Engineer: The target is large ribosomal subunit protein uL29 from the Parcubacteria group.

Target sequence: MDFKTKTVEELTRLVSENRQKLQAFRFAMAGSKQKNVKEGKGLRKEIARMLTELSGRKREKSQSQTLISKL

Starting minibinder sequence: PPDEDLQDLAALVRDPEDDPAEFAELLRAIITILENYLIENLRIARTQSGAARRQARENIRFIREVLRLARRNLRIALAQ

Backbone model:
Amino acid sequence: MDFKTKTVEELTRLVSENRQKLQAFRFAMAGSKQKNVKEGKGLRKEIARMLTELSGRKREKSQSQTLISKL
Amino acid sequence: PPDEDLQDLAALVRDPEDDPAEFAELLRAIITILENYLIENLRIARTQSGAARRQARENIRFIREVLRLARRNLRIALAQ
């Protein structure tokens, strides 16, 4: 999934959705022991990548001229 | 306990990807997030008191532990 094409608002919503899915997955695993272990890890990876993208954009907005001149 | 986002990142650090290049890419992303969380929690610990400061100090200890492991795992993955 290419997170760079999504807006800040879309990324924020997707992070929230994936957190909710992860919470529901943890609850279901407690009752079932099904083999969706891979899905939980996938959700964590997506959240991490989206948070990294959001963090980079936040820095670019607040320090863009200084950061650009140093690169 | 440490914030839930921090625990989720730690779980990724502790569960290596099969492909070392994929794991290294993921670890770089995680290290970036953890460094940003560390900065924020250090700010909170410096400027807040009470429960907020105690939570921030707990988060800082956890973040430093996970960063140490993430950086170690990154070196291993890159040396493959």

Analyst: Every structure here is a computed model of the binder with its target, and every binding outcome is a prediction from those models, not a measurement.

Engineer: Does Glu22Gln, in the binder's second helix, hurt binding?

Analyst: Yes, it is predicted to hurt binding. Glu22 forms a salt bridge with the target's Lys45, and neutral glutamine cannot keep that charge pairing. The variant has no reliably modelled placement on the target, so the cause is uncertain. The starting design remains the parent sequence, on which the next swap is made.

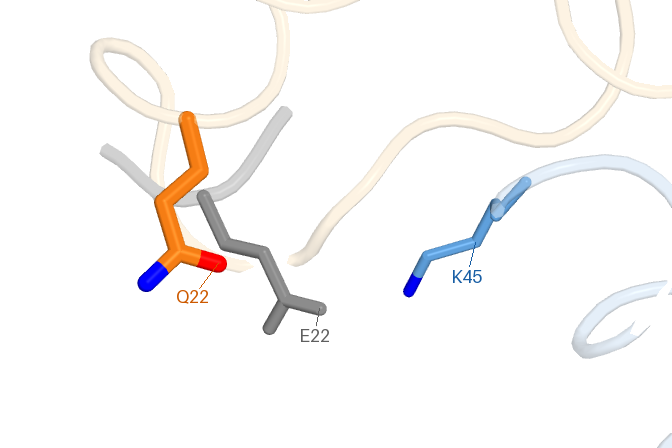
Glu22Gln beside the target's Lys45, with the old side chain in gray, the new one in orange and the target residue in blue. These views use one predicted model apiece and draw its polar contacts as dashes; the discussion ignores those that don't recur across predictions.

Engineer: Is the Glu4Gln variant, altered in the binder's first helix, a weaker or stronger partner for the target?

Analyst: Stronger, according to the prediction. Glu4 makes a salt bridge with the target's Arg26, while the similarly sized Gln4 simply rests against that arginine. These contacts don't explain why giving up the charge helps. Gln4 joins the parent sequence.

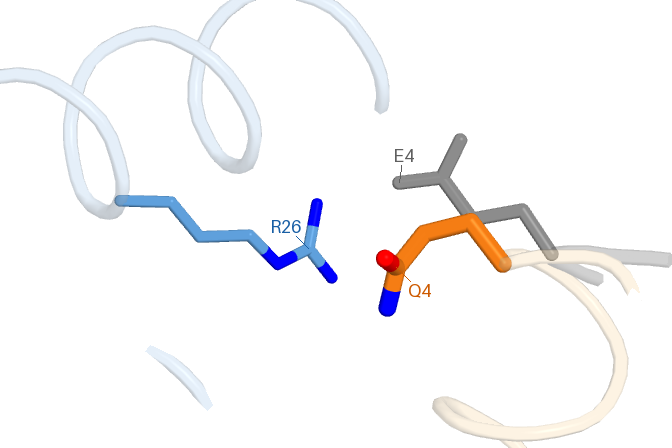
Glu4Gln beside the target's Arg26.

Engineer: How does Leu12Tyr, further along that helix, affect recognition of the target?

Analyst: Predicted recognition improves. Leu12 lies against the target's Arg44 and Lys45, whereas Tyr12 lies against Lys45 and Ala48. Covering alanine's small nonpolar side chain may be part of the benefit.

Other contacts shift too. The binder's Gln4 and Asp8 both trade the target's Arg26 for Arg19, with Asp8 forming a salt bridge there. Asp8 also stops packing against the target's Arg44, and the binder's Asp5 reaches the target's Leu51. The gain may therefore be spread along the helix. Tyr12 is carried forward.

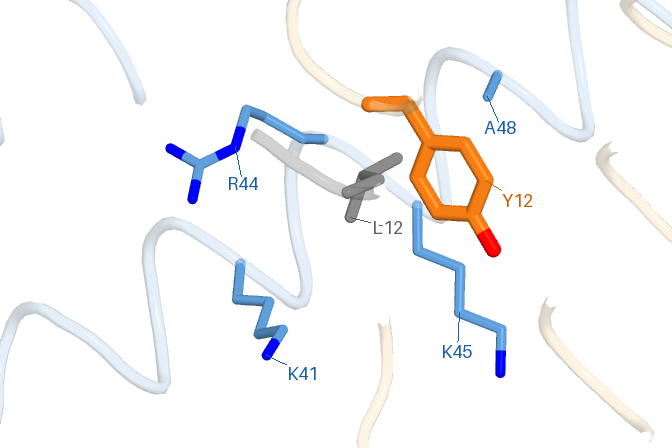
Leu12Tyr with the target's Lys41, Arg44, Lys45 and Ala48.

Engineer: How is the thermodynamic favourability of binding affected by Leu26Phe, in the binder's second helix?

Analyst: It goes down sharply in the model. Both side chains touch the target's Ala48, Arg49 and Thr52, but with phenylalanine present the binder's Ala29 loses contact with Thr52. The larger, rigid ring may fit poorly where the helices meet. Leu26 stays.

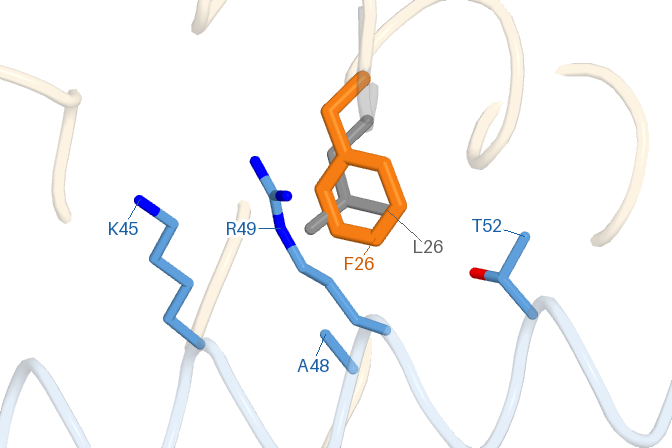
Leu26Phe with the target's Lys45, Ala48, Arg49 and Thr52.

Engineer: Tell me if Glu17Tyr, in the loop between those two binder helices, compromises binding.

Analyst: No, predicted binding is intact, at about the same level. Glu17 lies along the target's Lys45 and forms a salt bridge with it. Tyr17 leans on the target's Lys41 instead, and the binder's Pro16 loses its backbone hydrogen bond to that lysine. The lost contacts seem dispensable or compensated, but with no advantage the swap is left out.

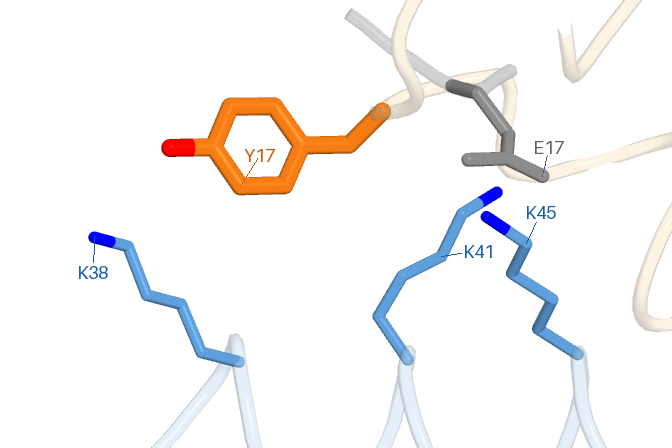
Glu17Tyr with the target's Lys38, Lys41 and Lys45.

Engineer: Is binding gained or reduced with Glu22Gln, now that the parent sequence carries Gln4 and Tyr12?

Analyst: Neither; computed binding is about the same. The salt bridge to the target's Lys45 becomes a hydrogen bond from glutamine's amide. Since this swap sets back the starting design, the need for the charge appears to depend on the rest of the interface. Glu22 stays.

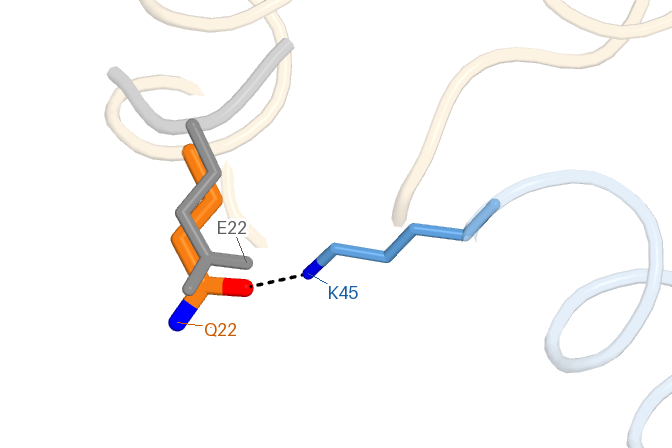
Glu22Gln beside the target's Lys45.

Engineer: Does Tyr12Gln hurt the binder's binding?

Analyst: Yes, it is predicted to hurt badly. Tyr12 covers the target's Lys45 and Ala48, while the glutamine variant yields no trustworthy bound arrangement from which to read contacts. A polar amide is plausibly a poor replacement for nonpolar surface here. The parent sequence keeps Tyr12.

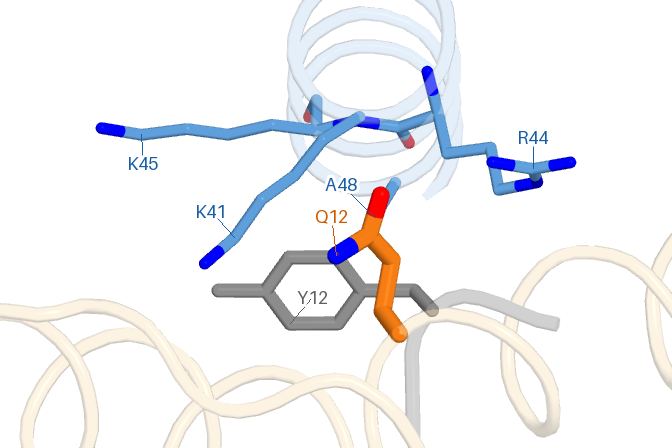
Tyr12Gln with the target's Lys41, Arg44, Lys45 and Ala48.

Engineer: Is the Gln4Tyr variant a weaker or stronger partner?

Analyst: Weaker, it appears from the model. Glutamine and tyrosine both rest on the target's Arg19, so the contacts offer no clear reason. An aromatic ring can pair well with arginine, but that possibility brings no net benefit here. Gln4 is retained.

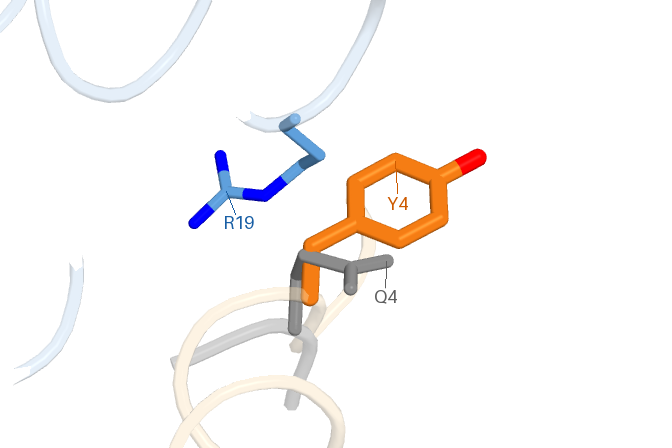
Gln4Tyr beside the target's Arg19.

Engineer: Help me understand the effect of Glu17Asp on how well the binder recognises the target.

Analyst: Modelled recognition looks essentially the same. Aspartate is one carbon shorter but equally negative, and it preserves both the packing and the salt bridge with the target's Lys45. The loop seems to accommodate either length, and Glu17 stays.

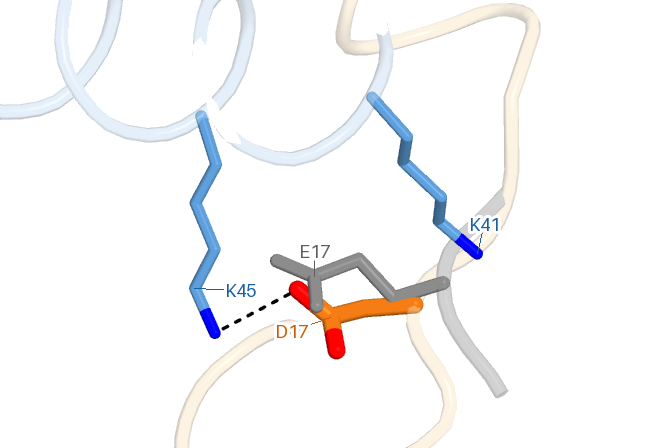
Glu17Asp with the target's Lys41 and Lys45.

Engineer: What does Leu26Tyr do to the favourability of binding?

Analyst: It is predicted to go down. The binder's Leu26 touches the target's Ala48, Arg49 and Thr52, and tyrosine keeps the last two but loses Ala48. The setback is milder than with phenylalanine, yet both results suggest that this site suits leucine's branched shape better than a ring. Leu26 is kept.

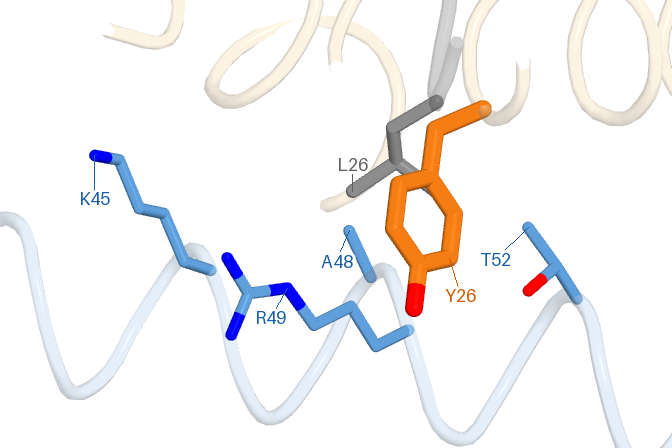
Leu26Tyr with the target's Lys45, Ala48, Arg49 and Thr52.

Engineer: Tell me if Ile33Ala, later in the binder's second helix, compromises binding.

Analyst: It doesn't; it strengthens predicted binding. Ile33 touches the target's Thr52 and Ser55, and Ala33 reaches only Thr52, but its neighbours gain contacts. The binder's Ile30 now meets Thr52, while the binder's Asn36 hydrogen-bonds to Ser55 and lies against the target's Arg59.

A smaller side chain may let the helices settle closer, and alanine also favours helix formation more than isoleucine does. Ala33 joins Gln4 and Tyr12 in the parent sequence.

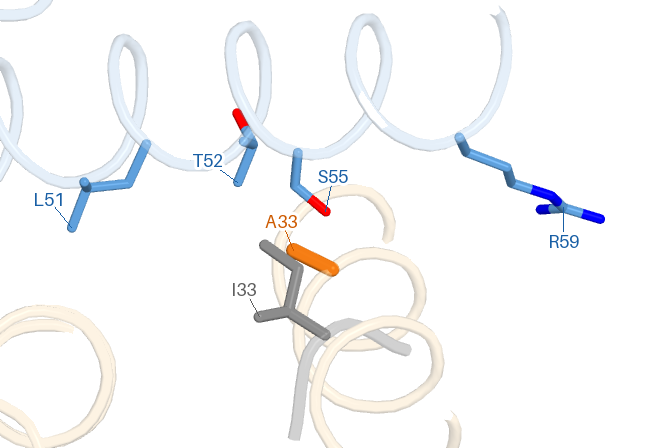
Ile33Ala with the target's Leu51, Thr52, Ser55 and Arg59.

Engineer: Is binding gained or reduced with Ala29Lys, one turn earlier on that helix?

Analyst: Neither; it is expected to stay about level. Alanine and lysine both contact the target's Thr52, and the added length and positive charge find no new partner. Ala29 remains.

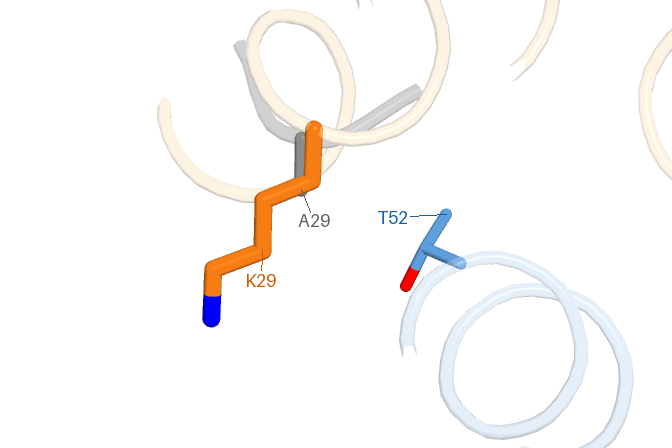
Ala29Lys beside the target's Thr52.

Engineer: Does Tyr12Val hurt the binder's binding?

Analyst: No, predicted binding is essentially unchanged. Tyr12 sits against the target's Lys45 and Ala48, and Val12 against Arg44 and Ala48. Elsewhere, the binder's Leu26 picks up the target's Lys45, while the binder's Ile30 lets go of the target's Thr52.

A ring thus seems unnecessary at position 12. Tyrosine and valine both reach Ala48, which the original leucine does not, so nonpolar contact there may matter more than size. Tyr12 stays.

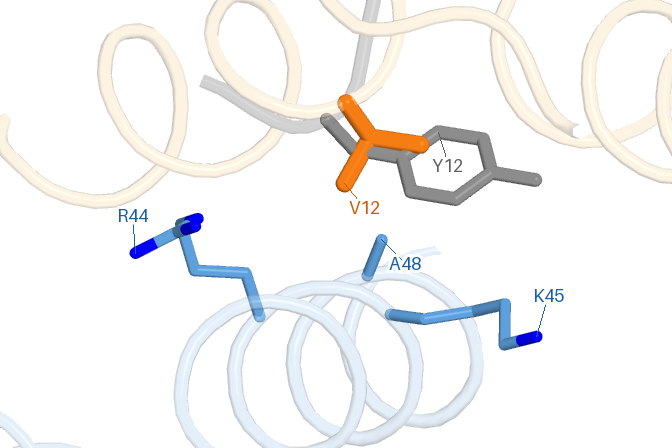
Tyr12Val with the target's Arg44, Lys45 and Ala48.

Engineer: Is the Asp8Met variant, changed in the binder's first helix, a weaker or stronger partner?

Analyst: Weaker, the prediction says. Asp8 forms a salt bridge with the target's Arg19 and touches its Ile47. Methionine touches both but carries no charge, which suggests that hydrophobic contact does not make up for the lost ion pair. Asp8 is retained.

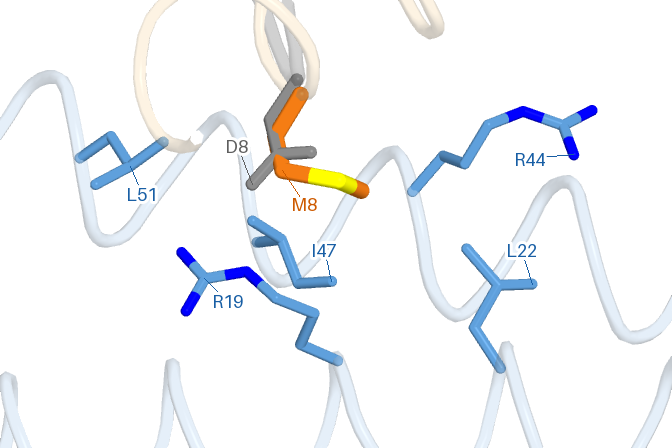
Asp8Met with the target's Arg19, Leu22, Arg44, Ile47 and Leu51.

Engineer: What effect does Gln7Ile, next door in the binder, have on recognition?

Analyst: Recognition looks much the same in the model. Neither residue makes lasting contact with the target, so the extra hydrophobic surface apparently has nothing to cover. Gln7 stays.

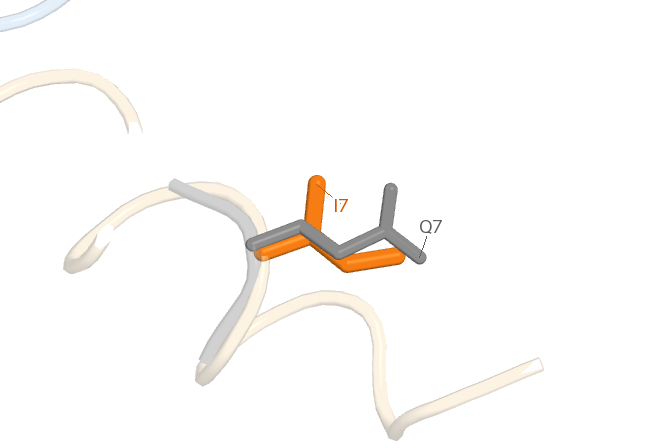
Gln7Ile on the binder, with no target residue near enough to be drawn.

Engineer: How is the favourability of binding affected by Glu17Gln, back in the binder's loop?

Analyst: It is computed to be essentially unaffected. Glutamine gives up both the packing and the salt bridge with the target's Lys45 and finds no steady replacement. Together with the tyrosine and aspartate variants, this suggests that the bridge contributes little. Glu17 remains.

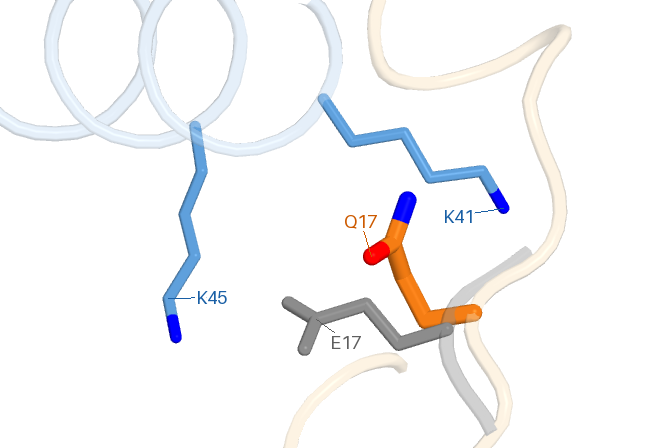
Glu17Gln with the target's Lys41 and Lys45.

Engineer: Tell me if Ala11Trp, in the binder's first helix, compromises binding.

Analyst: No, predicted binding holds about steady. Ala11 only grazes the target's Arg44, whereas tryptophan lies against it. The added contact brings no evident gain, perhaps because it sits at the rim of the interface. The parent sequence keeps Ala11.

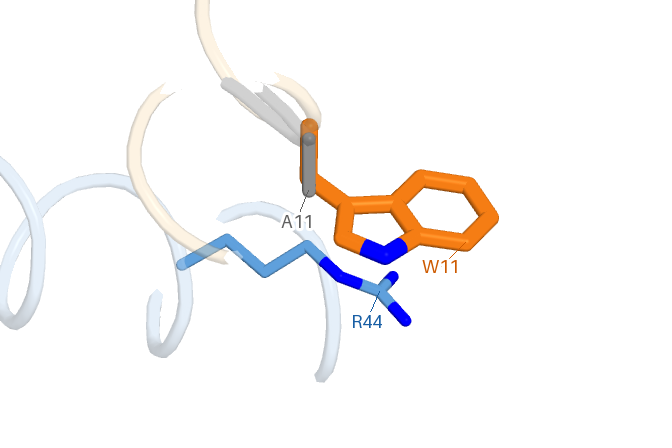
Ala11Trp beside the target's Arg44.

Engineer: Which design comes out best overall?

Analyst: The one carrying Glu4Gln, Leu12Tyr and Ile33Ala. It is predicted to bind far better than the starting design, and its interface is modelled with confidence.

Final sequence: PPDQDLQDLAAYVRDPEDDPAEFAELLRAIITALENYLIENLRIARTQSGAARRQARENIRFIREVLRLARRNLRIALAQ

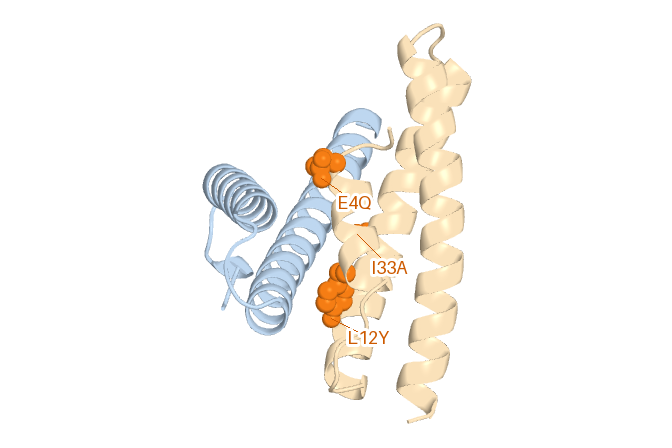
The whole final complex, with the target in pale blue, the binder in pale orange and the side chains that differ from the start as orange spheres.

Engineer: What does this target want from a binder?

Analyst: The predictions favour two closely fitting helices along the target's Ile47, Ala48, Leu51 and Thr52, with acidic and polar groups meeting the surrounding arginines and lysines.

On the binder's first helix, Gln4, Asp5 and Asp8 gather around the target's Arg19. Position 8 favours aspartate over methionine, but position 4 does better with glutamine than with glutamate or tyrosine, so more negative charge is not always preferred. The binder's Leu9 and Tyr12 cover the target's Ala48. Position 12 appears to need nonpolar surface there, which tyrosine or valine supplies.

On the binder's second helix, the predictions favour leucine at position 26, against the target's Arg49, and a small alanine at position 33. With that combination, the binder's Ala29, Ile30 and Ala33 surround the target's Thr52, and the binder's Asn36 reaches the target's Ser55 and Arg59.

In the binder's loop, Asp15 pairs with the target's Lys41 and Arg44, though no swap tests its importance. The binder's Glu22 is worth keeping opposite the target's Lys45, because neutralising it is costly in one background. Binder positions 7, 11, 17 and 29 tolerate the swaps tried without benefiting. Above all, the predictions argue against aromatic rings at binder position 26, glutamine at position 12 and trading away the charge at position 8.